The target is an IclR-ED domain-containing protein from Williamsia, and the sequence here may be just one of its domains. The site is a mostly helical surface mixing hydrophobic and polar side chains, and the binder is a nanobody.

Target sequence: MTQQLRPRRRTTVTHAVCGPDRASTLADLVSHAADAAHERPALTGPDYTVSFGELRARTAGVASVMSPGDRSGDSALTVALMTAIPGLALAGPQRLADTLSSIRTEATTVLAQSRLR

Starting nanobody: EVQLVESGGGLVQPGGSLRLSCAASGRTSGVLLMGWFRQAPGKGRELVASIIVPIGRAYYPDSVEGRFTISRDNAKRMVYLQMNSLRAEDTAVYYCAALKELSSTDFYAYWGQGTQVTVSS

Computed backbone of the complex, before any changes:
Amino acid sequence: MTQQLRPRRRTTVTHAVCGPDRASTLADLVSHAADAAHERPALTGPDYTVSFGELRARTAGVASVMSPGDRSGDSALTVALMTAIPGLALAGPQRLADTLSSIRTEATTVLAQSRLR
Amino acid sequence: EVQLVESGGGLVQPGGSLRLSCAASGRTSGVLLMGWFRQAPGKGRELVASIIVPIGRAYYPDSVEGRFTISRDNAKRMVYLQMNSLRAEDTAVYYCAALKELSSTDFYAYWGQGTQVTVSS
């Protein structure tokens, strides 16, 4: 194996520690997907469509009014989603988890497509 | 890990009022939604009020709209349900519930033991 420049401090770091679990929250993925495809639907339902750009903007708005102790992990994103789709807050933990998983899948798809460019 | 204790239930005449309380304790960091459910004999549980904890926004089904109000006291870790204009069909066991976010794809619901509300004429 001859990677011409195998700088432990540059290339190896990205492969050794890089991964969704370590570096990225769902909010980060949404933000990157919004950069890559602002108008792309993150979630679509019978009466609504929420784009990645809109979801990022709503998340930022929610984060700006949450106390610092409440802004951990993806809590601002989850709250933003519940305010954008009020029936989701009432639908229970399974529906909410499924919705966030669907958003994760779509964001991942957008980012994979953008990397092929 | 989250404990919820309801109080304030009792017997009341139609048209009367009651205020239910829910004390939350334990590891409440990450609780994003709290609410009240009720269950009448032979029926399933029905949501009657919820509140998005970090922003204080409340939601109600049509069956209680205008009569019930949910509120929260962040300092005391309390959630309240003010019930006005009570009717016989409001008779049920009322449960406090909390929805905690463990991760972006993992949520857990905690329940209190319930408090009885009886509206009798």

Nothing here is assayed: the structures and all effects on binding are model predictions. Numbering runs sequentially along each chain, without an antibody scheme. Each change is made to the best binder so far, called the baseline.

## Round 1: isoleucine 55 to tyrosine

The binder's Ile55, in CDR2, rests against target Val79. With tyrosine here, predicted binding is far weaker. The variant cannot be placed reliably, so its contacts are unknown, but the ring may be too bulky for this spot.

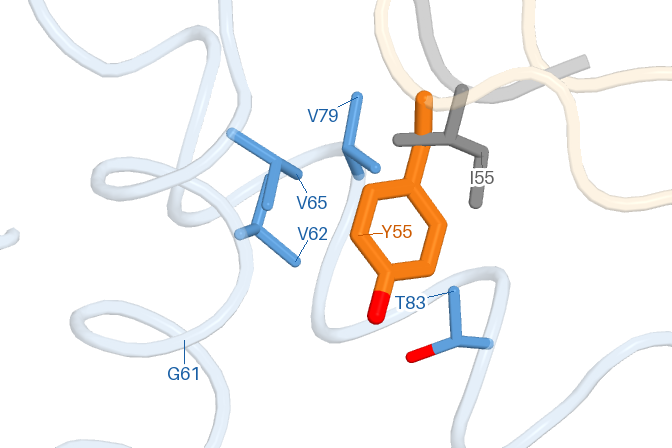
Isoleucine 55 to tyrosine near target Val65, Val79 and Thr83, with the old side chain gray, the new one orange and target residues blue. The close-ups each come from a single predicted structure, whose polar contacts are dashed; a bond that most other predictions lack is treated as absent in the text.

## Round 2: proline 54 to tryptophan

Next door, Pro54 sits against target Met66 and Val79. The predicted interaction suffers badly. Tryptophan keeps Met66 and reaches Asp70 but loses Val79. Binder Ile55 picks up target Thr83, while binder Thr105 leaves target Ser101. Proline's compact ring probably both fits the surface and holds the loop in shape.

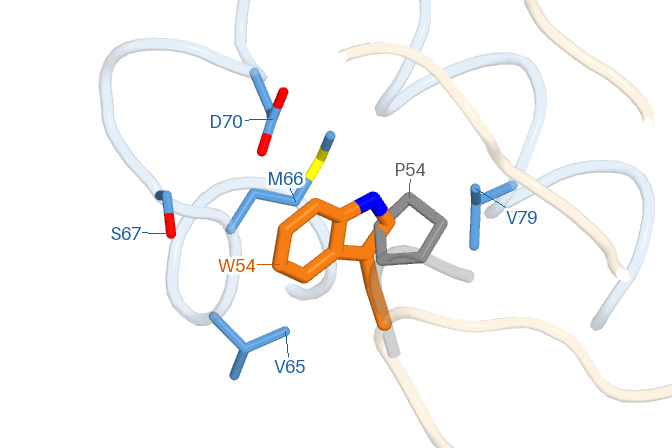
Proline 54 to tryptophan, with target Met66, Asp70 and Val79.

## Round 3: leucine 99 to valine

Leu99, in CDR3, touches target Pro93. Against the baseline, the valine variant ranks about equally for predicted binding. Valine still reaches Pro93, so the shorter side chain seems to do the same job. Leucine stays.

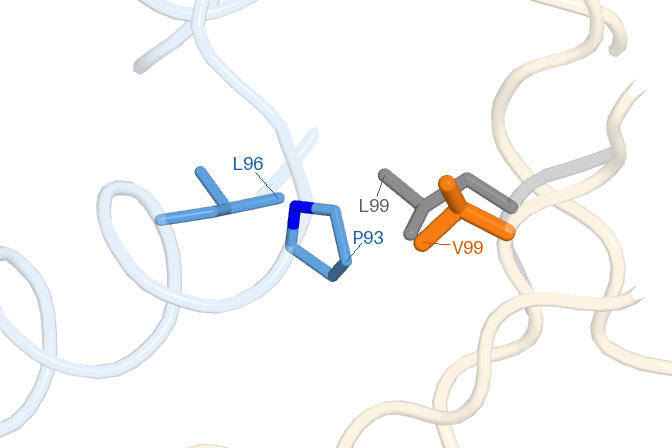
Leucine 99 to valine, with target Pro93 and Leu96.

## Round 4: serine 104 to aspartate

Ser104, in CDR3, lies against target Leu26 and Asp74 and hydrogen-bonds to target Arg104. With aspartate, the binder is predicted to hold less tightly. Those interactions disappear, as does the Thr105 contact with target Ser101. The new carboxylate sits close to target Asp74, making charge repulsion the likely cause.

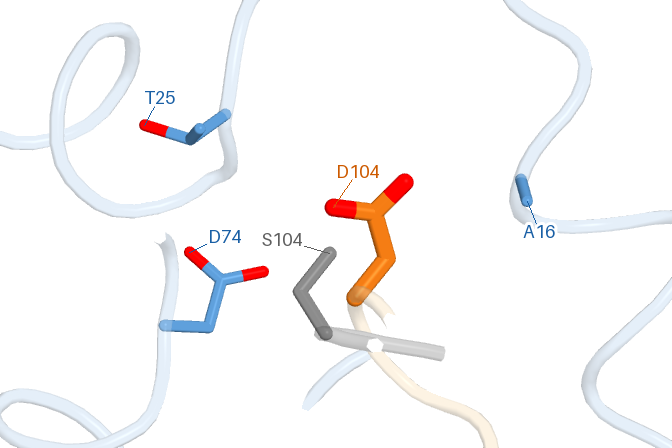
Serine 104 to aspartate near target Thr25 and Asp74, with the old binder laid onto the new pose.

## Round 5: isoleucine 55 to leucine

This changes the branching of the side chain touching target Val79. The modelled interaction is essentially unaffected, and isoleucine stays. Leucine keeps Val79, and losing the Thr105 contact with target Ser101 carries no evident cost. Alongside round 1, this suggests the position suits a medium-sized aliphatic residue.

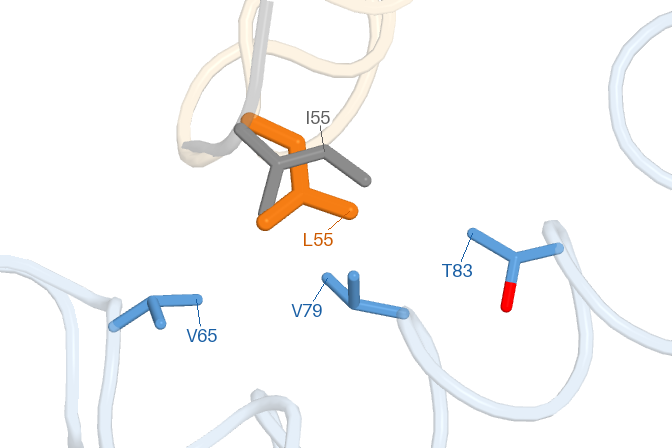
Isoleucine 55 to leucine, with target Val65, Val79 and Thr83.

## Round 6: proline 54 to aspartate

A small acid replaces the ring lying against target Met66 and Val79. The variant ranks far below the baseline for predicted binding, and no trustworthy complex emerges. Bulk alone is therefore unlikely to explain this position's sensitivity. Aspartate may loosen the loop, and its charge is a poor match for those hydrophobic partners.

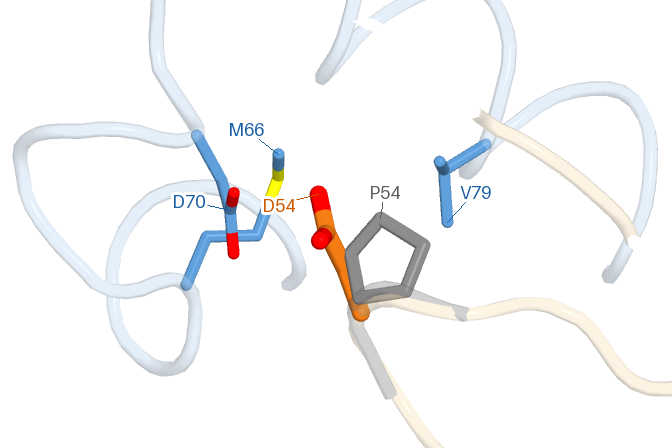
Proline 54 to aspartate, laid onto the earlier design's pose, with target Met66, Asp70 and Val79.

## Round 7: phenylalanine 107 to leucine

Phe107, in CDR3, spreads across target Thr78, Pro93, Leu96, Ala97 and Leu100. With leucine, the binder is predicted to bind more tightly, and this becomes the baseline.

Leucine keeps only Leu96, Ala97 and Leu100, and the binder settles into a different position. Its Ser104 gains a hydrogen bond to target Asp74, while Thr105 leaves target Ser101. My inference is that the smaller side chain lets CDR3 seat better, so touching more residues need not mean a better fit.

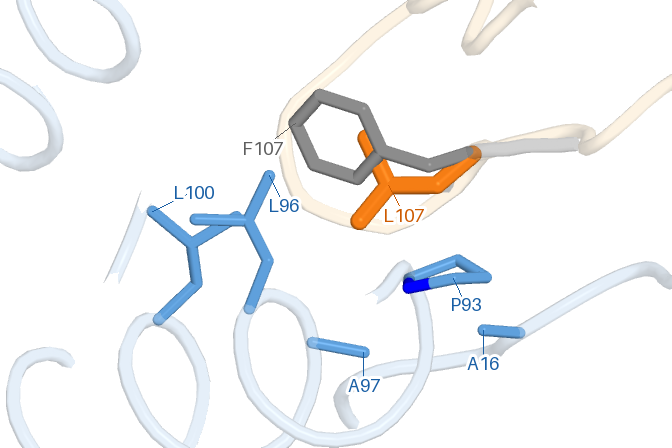
Phenylalanine 107 to leucine near target Leu96, Ala97 and Leu100, with the old binder laid onto the new pose.

## Round 8: alanine 109 to aspartate

Ala109, in CDR3, only grazes target Pro93. The predicted interaction suffers. Aspartate makes fuller contact with Pro93 and the binder moves, but a proline ring offers a carboxylate nothing to pair with. The charge probably sheds water without compensation.

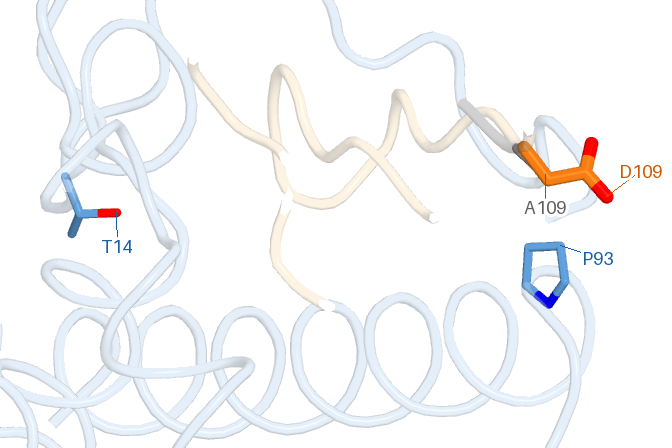
Alanine 109 to aspartate, with target Thr14 and Pro93.

## Round 9: glutamate 101 to glutamine

Glu101, in CDR3, touches and hydrogen-bonds to target Thr78. The glutamine variant ranks level with the baseline for predicted binding and is not kept.

Glutamine preserves the hydrogen bond and touches target Asp74. As the binder readjusts, Ser104 trades its packing against target Leu26 and Asp74 for a hydrogen bond to the Leu26 backbone, and Thr105 meets target Leu100. The charge at binder position 101 thus seems dispensable.

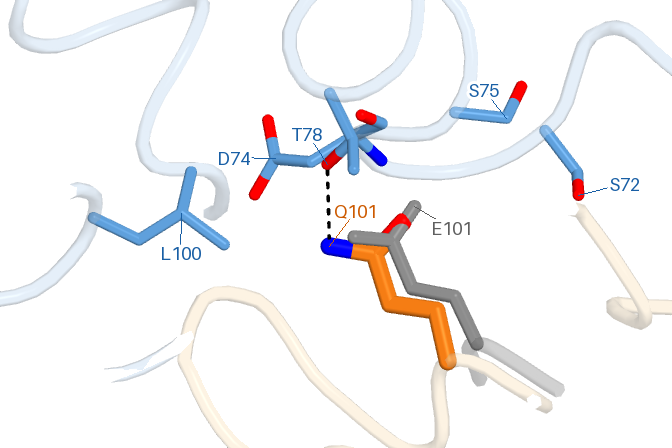
Glutamate 101 to glutamine, with target Asp74, Ser75 and Thr78.

## Round 10: tyrosine 110 to serine

Tyr110, at the end of CDR3, has no lasting contact with the target. With serine, the binder is predicted to hold about as tightly. Its placement changes, but serine finds no partner either, which fits a position outside the interface. Tyrosine stays.

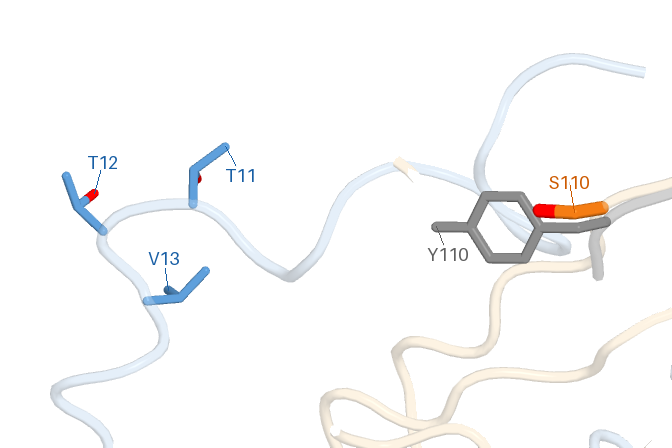
Tyrosine 110 to serine, with target Thr11, Thr12 and Val13.

## Round 11: leucine 99 to isoleucine

Leu99 still touches target Pro93. This time the predicted interaction benefits, and isoleucine joins Leu107 in the baseline.

Ile99 reaches both Pro93 and Leu96 on the target, and the binder's framework Pro61 now meets target Leu90. Isoleucine branches like valine but is a carbon longer, which may let it fill this hydrophobic patch better. Valine was tried with Phe107 still present, though, so that comparison is imperfect.

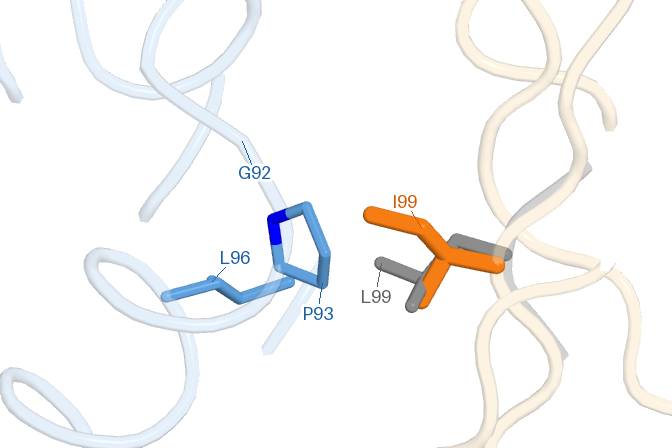
Leucine 99 to isoleucine, with target Gly92, Pro93 and Leu96.

## Round 12: leucine 33 to tyrosine

Leu33, in CDR1, lies against target Met82 and Ala89. The tyrosine variant ranks below the baseline for predicted binding.

Tyrosine keeps Met82 but loses Ala89, and the binder is displaced. Its Tyr108 touches target Gln4, while Ala109 touches target Leu5 and forms a backbone hydrogen bond with target Gln3. The ring probably disturbs the main interface more than these N-terminal contacts can repay.

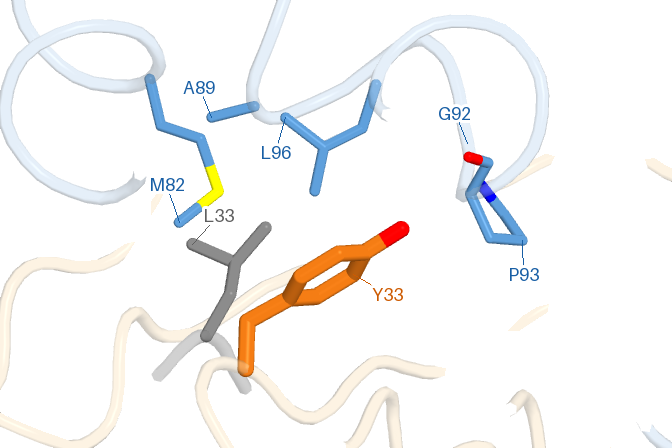
Leucine 33 to tyrosine, with target Met82, Ala89 and Pro93.

## Round 13: proline 54 to arginine

In this baseline, Pro54 contacts target Met66, Asp70 and Val79. With arginine, predicted binding is much weaker, and the model finds no convincing arrangement. Arginine could in principle pair with Asp70, but bulky, acidic and basic replacements have all fared poorly, pointing to proline's own shape and rigidity.

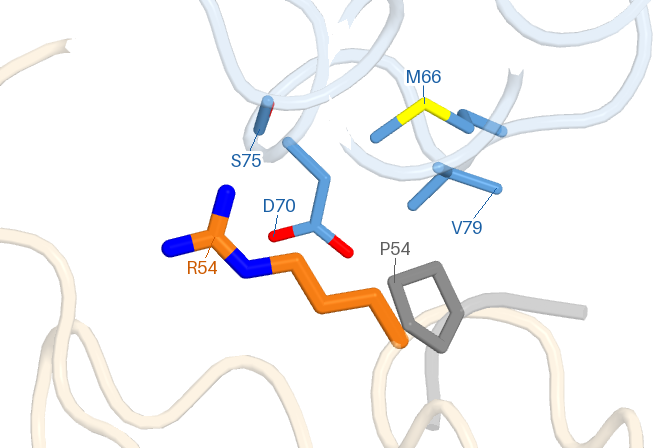
Proline 54 to arginine, with target Met66, Asp70 and Val79.

## Round 14: aspartate 106 to glutamine

Asp106, in CDR3, makes no persistent contact with the target. The modelled interaction is about the same, so aspartate stays. Glutamine also sits clear of the target, which likely explains why removing the charge matters so little.

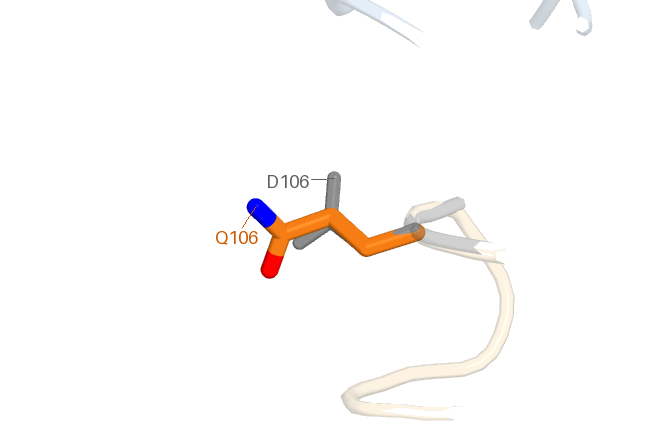
Aspartate 106 to glutamine, with the old binder laid onto the new pose and no target residue close enough to draw.

## Round 15: arginine 57 to alanine

Arg57, in CDR2, just brushes target Thr83. The alanine variant ranks alongside the baseline for predicted binding and is not carried forward. That light contact goes and the binder repositions, suggesting arginine contributes little here.

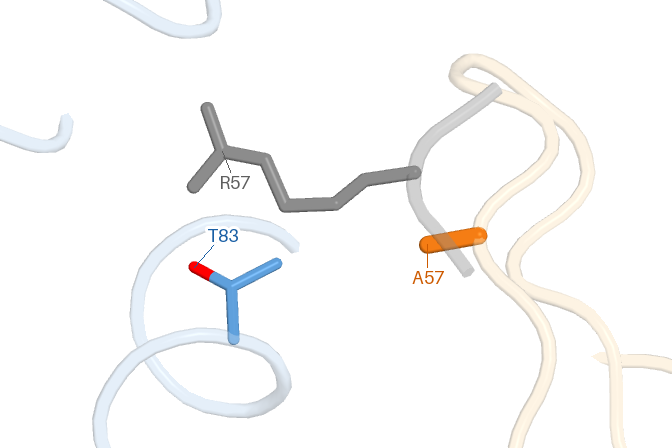
Arginine 57 to alanine, with target Thr83.

## Round 16: leucine 107 to tyrosine

Leu107 nestles against target Leu96, Ala97 and Leu100. With tyrosine, the binder is predicted to bind far less tightly.

Tyrosine keeps Leu100, loses Leu96 and Ala97, and touches and hydrogen-bonds to target Thr78. In the altered complex, binder Glu101 loses its own hydrogen bond to Thr78 and leans on target Ser75, while Pro61 leaves target Leu90. An aromatic ring already seemed less suitable than leucine, and the hydroxyl may compound that by competing for Thr78.

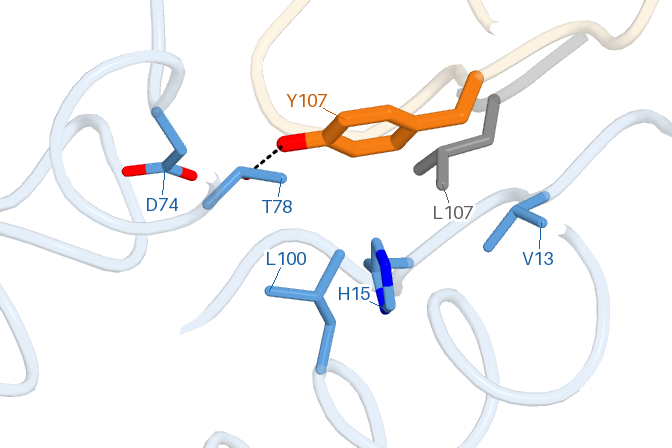
Leucine 107 to tyrosine near target Asp74, Thr78 and Leu100, with the old binder laid onto the new pose.

## What the target wants

The best design carries two changes, phenylalanine 107 to leucine and leucine 99 to isoleucine. Its predicted binding is far better than the starting nanobody's, and its interface is confidently modelled.

Final nanobody: EVQLVESGGGLVQPGGSLRLSCAASGRTSGVLLMGWFRQAPGKGRELVASIIVPIGRAYYPDSVEGRFTISRDNAKRMVYLQMNSLRAEDTAVYYCAAIKELSSTDLYAYWGQGTQVTVSS

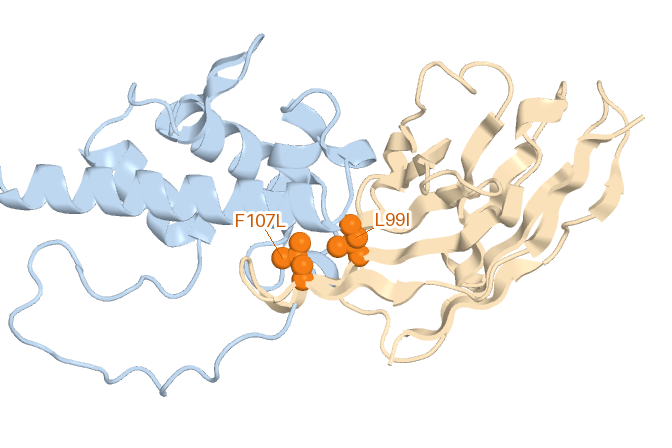
The final complex, with the target pale blue, the binder pale orange and the changed side chains as orange spheres.

The predictions favor closely fitting aliphatic side chains on the hydrophobic surface. Binder Ile99 and Leu107 cover target Pro93, Leu96, Ala97 and Leu100, and binder Leu33 covers Met82 and Ala89. Around target Val79, they favor proline at binder position 54 and isoleucine or leucine at 55. Binder Leu32, Leu47, Ser50, Ile52, Tyr59 and Pro61 also line the interface, but are untested.

At the polar edge, the models favor glutamate or glutamine at binder position 101 to hydrogen-bond with target Thr78, and a small, neutral serine at 104 between target Asp74 and Arg104. Binder positions 57, 106 and 110 tolerate the changes tried.

The predictions argue against tyrosine at binder positions 33, 55 and 107, against replacing Pro54, and against aspartate at 104 or 109, where it meets a like charge or a nonpolar ring.